Designing a minibinder for a Weeksellaceae IPExxxVDY family protein

A histidine, able both to hydrogen-bond and to stack its ring against other side chains, sits in a helix of our target, an IPExxxVDY family protein from Weeksellaceae. Phenylalanines lie nearby, and neighboring loops supply a lysine and an arginine.

The target sequence is: MDLLKLTLDDCDEDDGVIALVRLVRKIPDHEFFFHINYANSFCFERIDDLVVEGTFYTYHFSVFRGYSKESRTCFRFISNKSIFSIKNRELTELFSGEGEVKYLLEAYPDTDYILTSPDKCADFSLILLPENLCFQLQEIPLGFDERLFHTLQYYE

The 65-residue binder starts as: MEVTIEEAIKEIQKARKEGKEVEIREQNFDEKDEDGKEYPSVFWIYIDGKLKFFVPSDEKLELLQ

Computed backbone of the complex, before any changes:
Amino acid sequence: MDLLKLTLDDCDEDDGVIALVRLVRKIPDHEFFFHINYANSFCFERIDDLVVEGTFYTYHFSVFRGYSKESRTCFRFISNKSIFSIKNRELTELFSGEGEVKYLLEAYPDTDYILTSPDKCADFSLILLPENLCFQLQEIPLGFDERLFHTLQYYE
Amino acid sequence: MEVTIEEAIKEIQKARKEGKEVEIREQNFDEKDEDGKEYPSVFWIYIDGKLKFFVPSDEKLELLQ
Repeated sequence: MDLLKLTLDDCDEDDGVIALVRLVRKIPDHEFFFHINYANSFCFERIDDLVVEGTFYTYHFSVFRGYSKESRTCFRFISNKSIFSIKNRELTELFSGEGEVKYLLEAYPDTDYILTSPDKCADFSLILLPENLCFQLQEIPLGFDERLFHTLQYYE
Repeated sequence: MEVTIEEAIKEIQKARKEGKEVEIREQNFDEKDEDGKEYPSVFWIYIDGKLKFFVPSDEKLELLQ
């Protein structure tokens, strides 16, 4: 009994899942979240930025949080591309791979938002995404990127 | 959908005359659209609990709250 539980739960719980949100066109946040809130029973609102400190820059990523009362599930959209940065020190030009802009998921630079939840086994299909605004969601394991996992953990 | 300030005021006044509940929620975005129009914040307008439209924040709309 305990062995079977550990096998199933450990596989699902260790990594977690995020969804990659890709917009079909450039849509500002205020327009995108209006449409999301119009189509859904929960209300996404902007909360504190996710802040990531680099060697030469401090990066800010916008975060929008919504809560579904029906499923008791919290969802967050986090911009994949930093919205601004603050220079910490002068660049050493020849050695810096660090620029003014940072992507949370560097392998997916065309992703507009990372959709995540602090809740285990969150069901991202609960969010009605207008087909004329978004491509179909792509889900990936969060544990695939250890830096992102650690970053999201500290935001909480 | 985005409406003009004048349209928003008209719709709010109409809803209140009809006895409907109007809620005006301000949201901070600090962004621009593709035409360069700035949206430091917007007002989301709910009528009887349903989100209907939004408008860029404006002091005239604040006076109607």

All structures and binding effects here come from computation rather than experiment. Each variant is built from and compared with the running best, and its substitutions are dropped unless it takes over that role.

What happens when the starting binder receives F29T in a loop and K52R in its third strand? The pair is predicted to boost binding greatly and becomes the running best. The binder's Phe29 lay against the target's Asp29, His30 and Phe64, with a backbone hydrogen bond to Arg46; threonine keeps only the His30 contact. Position 52 grazes the target's Phe34 and Tyr38 either way. The pose shifts: the binder's Glu31 leaves the target's His30, and the binder's Asp30 gains a salt bridge to the target's Arg46. That bridge may help, though neither substitution can be credited alone.

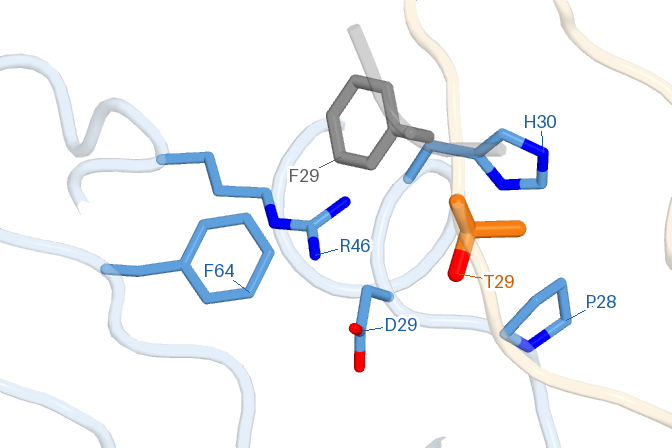
F29T near the target's Asp29, His30 and Arg46, with the old side chain gray, the new one orange and target residues blue. Dashes in these pictures mark polar contacts in a single prediction; only those that persist from model to model count as bonds in the text.

How do D30E in that loop, W44K in the second strand and F54M in the third fare? They are predicted to destabilize the complex severely, leaving no reliable pose. The binder's Trp44 had covered the target's His30, Phe33 and Phe34 and hydrogen-bonded to the His30 backbone, while its Phe54 met the target's Glu31 and Phe34. Losing both rings and placing a charge on this greasy patch is a plausible cause.

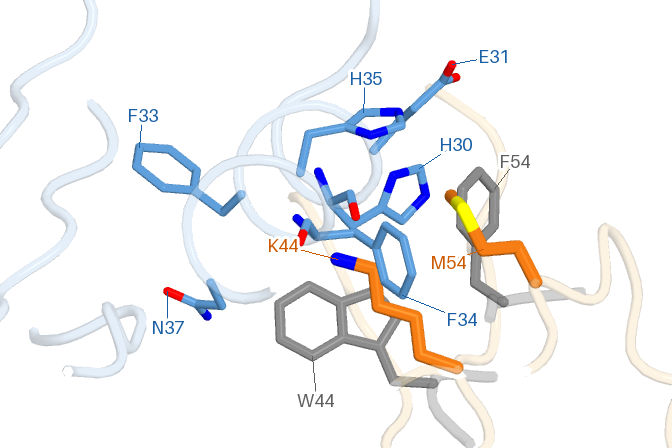
W44K and F54M, overlaid on the earlier pose, by the target's His30, Phe33 and Phe34.

What about T29D with W44S? Binding is predicted to diminish sharply, and no dependable pose emerges. The binder's Thr29 and Trp44 both rested on the target's His30. Serine is probably too small to replace the tryptophan, and aspartate brings negative charge toward the target's Asp29.

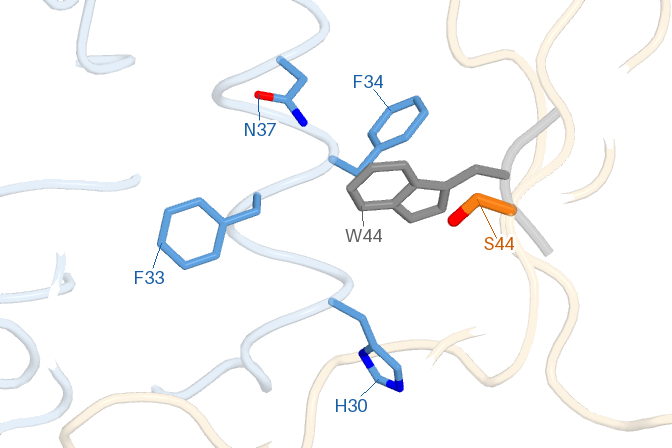
W44S, overlaid on the earlier pose, by the target's His30, Phe33 and Phe34.

Where do the loop substitutions T29Q, Y39M and P40N lead? They are predicted to destabilize the complex considerably. The binder's Gln29 only brushes the target's His30. Its Tyr39 had leaned on the target's Pro28, and its Pro40 backbone had hydrogen-bonded to the target's His30, but neither replacement holds a steady contact. The binder's Glu31 also loses a salt bridge to the target's Lys26, suggesting a general loosening.

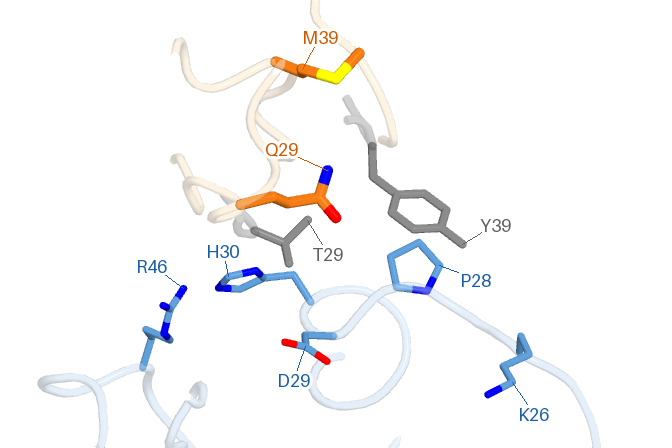
T29Q and Y39M near the target's Lys26, Pro28 and His30.

What follows from M1L and T29R? The pair is predicted to diminish binding greatly, with the binder's placement uncertain. Its Met1 scarcely reached the target's Phe34, so suspicion falls more on the long arginine, which may fit poorly where threonine met the target's His30.

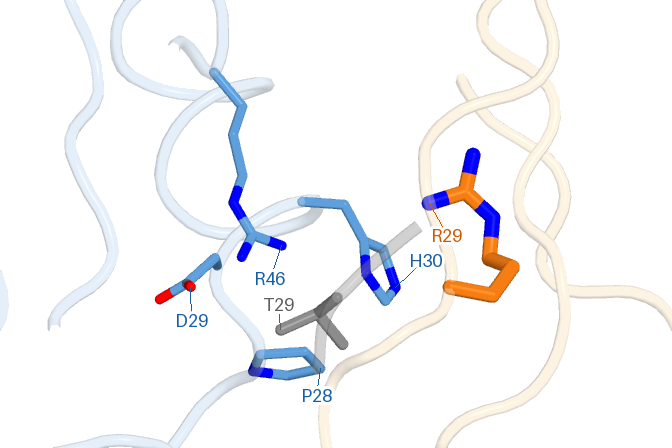
T29R near the target's Asp29, His30 and Arg46.

How does the second strand respond to V42L and W44Y? These are predicted to destabilize the complex markedly. The binder's Leu42 still touches the target's His30, as valine did. Its Tyr44 keeps the target's Phe34, reaches Cys43 and hydrogen-bonds to Asn37, but gives up His30 and Phe33. The salt bridge to the target's Arg46 also disappears. The new hydrogen bonds seem a poor trade for these losses.

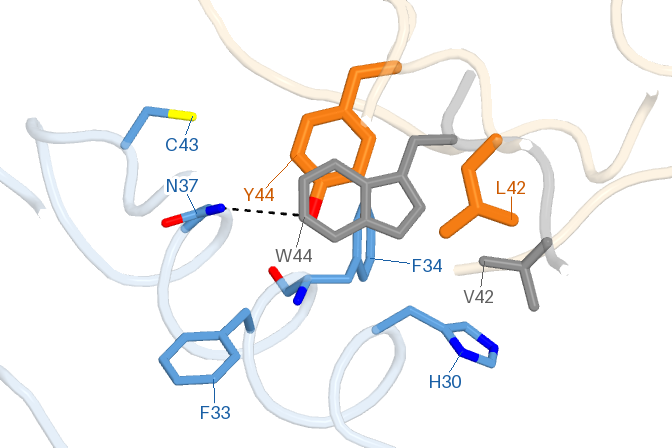
W44Y and V42L by the target's His30, Phe33, Phe34 and Asn37.

What comes of Q27M in the first strand, together with D30E and F54L? This variant is predicted to boost binding and becomes the running best. The binder's Met27 settles on the target's His30, which glutamine only skimmed. Its Glu30, one carbon longer than aspartate, retains the target's Arg46 and Phe84, adds Ile83, and no longer sits close to the like-charged Asp49. Its Leu54 preserves the contacts with the target's Glu31 and Phe34. Any of these may contribute, and the reappearance of D30E suggests it was not the main problem earlier.

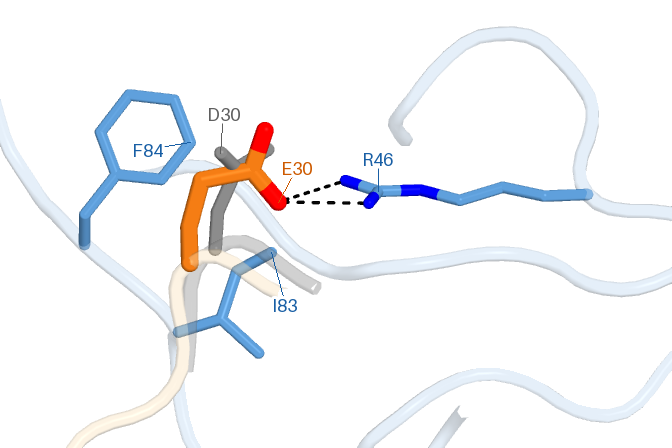
D30E beside the target's Arg46, Ile83 and Phe84.

What do Y39V and L54H do to this design? They are predicted to diminish binding steeply, and no trustworthy pose is found. Valine may be too short to reach the target's Pro28, while histidine is more polar than the leucine that rested on the target's Phe34.

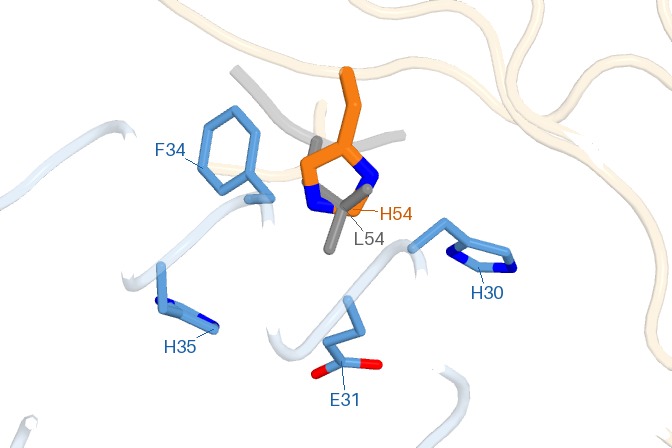
L54H near the target's Glu31 and Phe34.

How about N28K, E30W and F53V? The trio is predicted to destabilize the complex badly, leaving its arrangement unresolved. The binder's Asn28 and Phe53 made only glancing contacts. The likelier loss is its Glu30, since tryptophan cannot form a salt bridge with the target's Arg46.

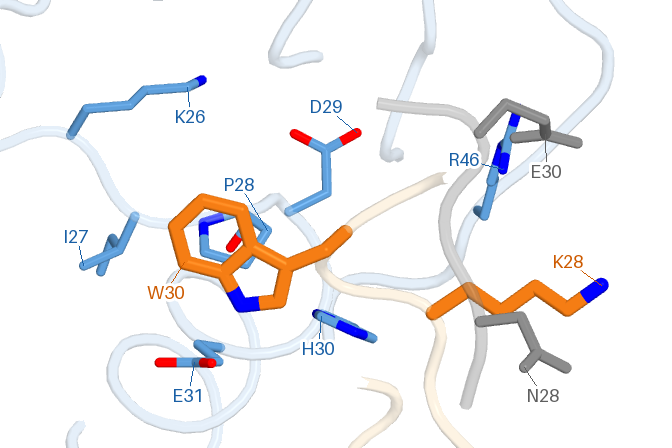
E30W and N28K, overlaid on the earlier pose, near the target's His30 and Arg46.

What is the effect of E2N, E31K and V42H? Binding is predicted to diminish greatly, with no convincing pose. E2N removes a charge near the target's Glu31, and V42H changes a contact with the target's His30. The binder's Glu31 had paired with the target's Lys26, hydrogen-bonded to the Asp29 backbone and touched Pro28 and Ile83. Lysine could turn that pairing into repulsion.

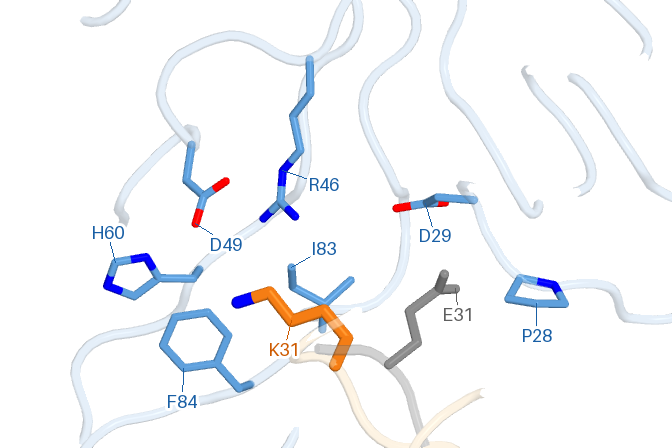
E31K, overlaid on the earlier pose, near the target's Pro28, Asp29 and Ile83.

What if the binder takes Y39K and L54Y? The combination is predicted to destabilize the complex strongly, and again the pose is uncertain. Lysine removes the ring lying on the target's Pro28. Phenylalanine had been accommodated at binder position 54, so any trouble from tyrosine may lie in its hydroxyl.

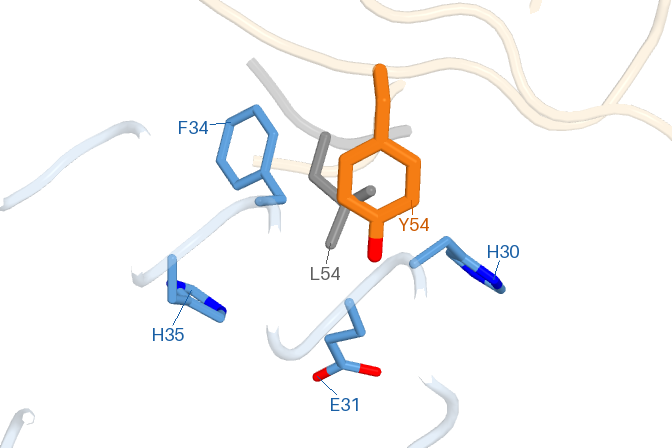
L54Y near the target's Glu31 and Phe34.

Where do E30P and the third-strand substitution L51F leave things? They are predicted to diminish binding drastically, without a credible pose. Proline removes the charge facing the target's Arg46 and constrains the loop. Phenylalanine may also crowd the target's Phe34 and Asn37, where the binder's Leu51 sat.

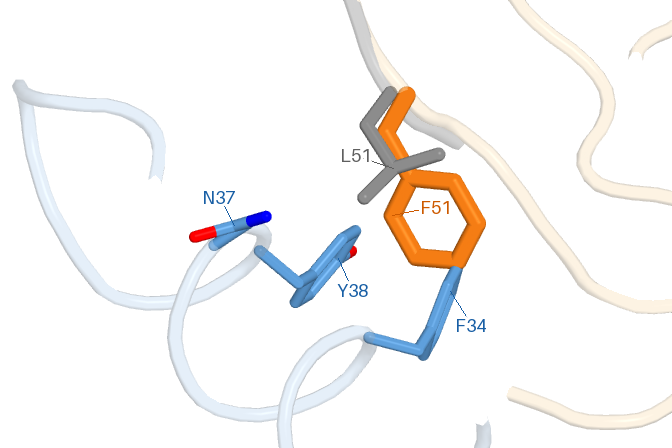
L51F, overlaid on the earlier pose, by the target's Phe34, Asn37 and Tyr38.

What results from N28S, E31I and F53Y? Together they are predicted to destabilize the complex substantially. Binder positions 28 and 53 stay peripheral. Its Ile31 touches the target's Asp29 and Ile83 but loses the Lys26 salt bridge and the hydrogen bond to the Asp29 backbone. The binder's Met27 and Pro40 also release the target's His30. A new salt bridge from the binder's Arg25 to the target's Glu45 apparently cannot compensate.

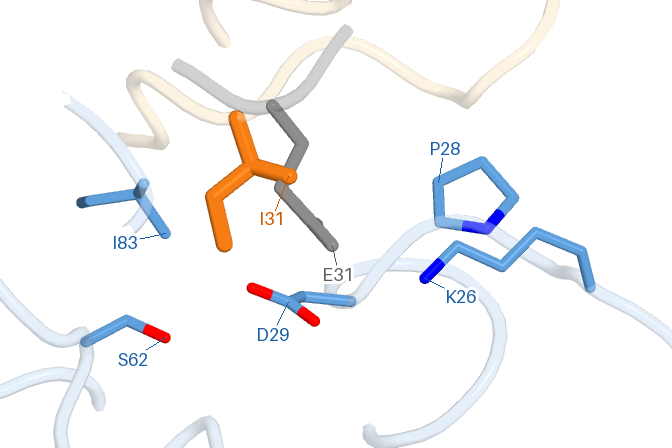
E31I among the target's Lys26, Asp29 and Ile83.

How do N28Y and E31H compare? This pair is predicted to diminish binding heavily, and no reliable placement appears. Tyrosine adds bulk where the binder barely met the target's His30 and Arg46. Histidine, like the other replacements at binder position 31, lacks a negative charge for the target's Lys26.

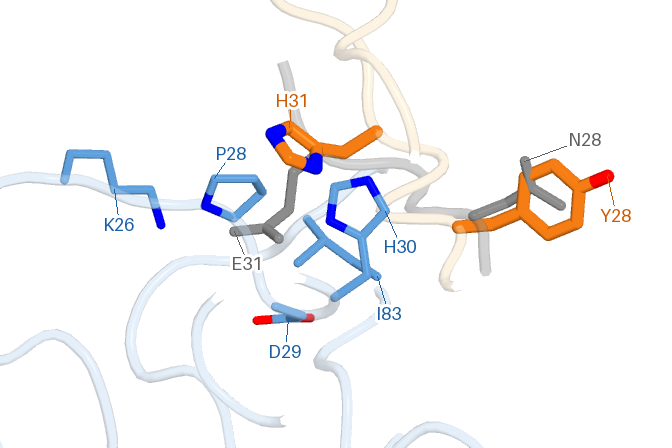
E31H and N28Y, overlaid on the earlier pose, near the target's Lys26, Asp29 and His30.

What happens with E30L and Y39H? They are predicted to destabilize the complex severely, leaving the pose in doubt. Leucine might suit the target's Ile83 and Phe84 but offers Arg46 no charge, and histidine may cover the target's Pro28 less well than tyrosine.

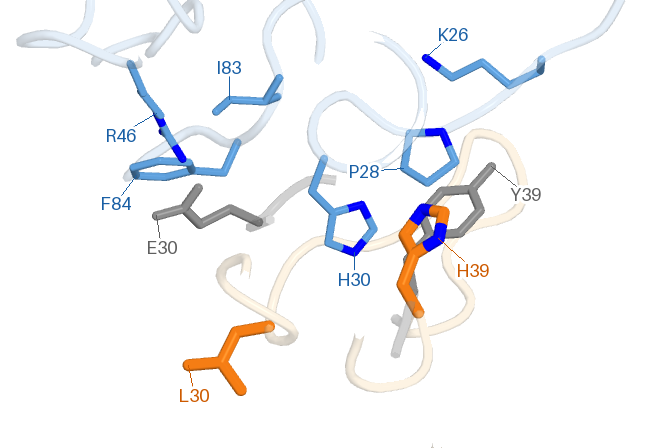
E30L and Y39H, overlaid on the earlier pose, near the target's Pro28, Arg46 and Phe84.

And what of E2A with L54Q? The pair is predicted to diminish binding, though less dramatically. Alanine removes the binder's like charge near the target's Glu31 and makes no steady contact. The binder's Gln54 keeps the target's Phe34 but loses its Glu31, so poorer nonpolar packing may outweigh any relief from repulsion.

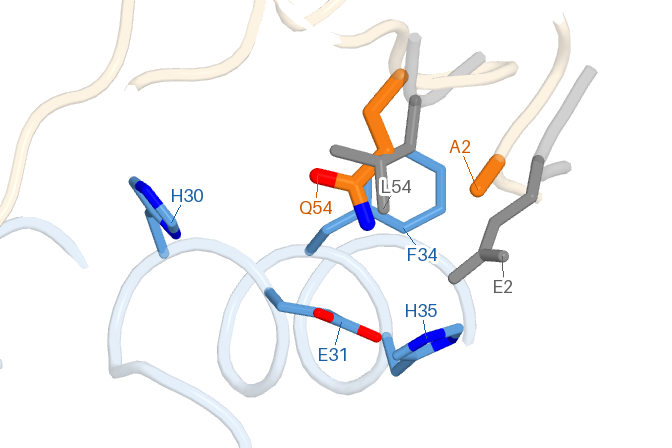
L54Q and E2A near the target's Glu31 and Phe34.

The overall best carries Q27M, F29T, D30E, K52R and F54L. It has a confidently modelled interface and is predicted to stabilize the complex greatly relative to the start.

Its sequence is: MEVTIEEAIKEIQKARKEGKEVEIREMNTEEKDEDGKEYPSVFWIYIDGKLRFLVPSDEKLELLQ

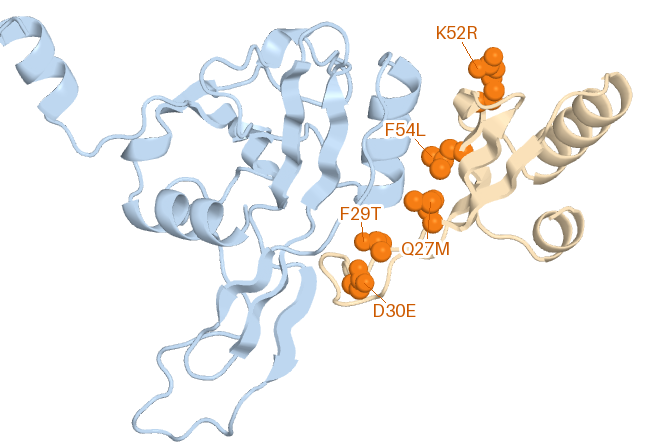
The final complex, with the target pale blue, the binder pale orange and side chains that differ from the start as orange spheres.

So what does this target want? Since every variant combines substitutions, the lessons for single positions are inferences. The predictions favor surrounding the target's His30 with the binder's Met27, compact Thr29, Val42 and Pro40 backbone. They favor tryptophan at binder position 44, spanning the target's His30, Phe33 and Phe34, with leucines at 51 and 54 against that same Phe34. In the binder's loops, they favor glutamates at 30 and 31 for the target's Arg46 and Lys26, and tyrosine at 39 for its Pro28. They argue against removing either glutamate's charge, shrinking the tryptophan, placing long or charged side chains at binder position 29, and making position 54 polar.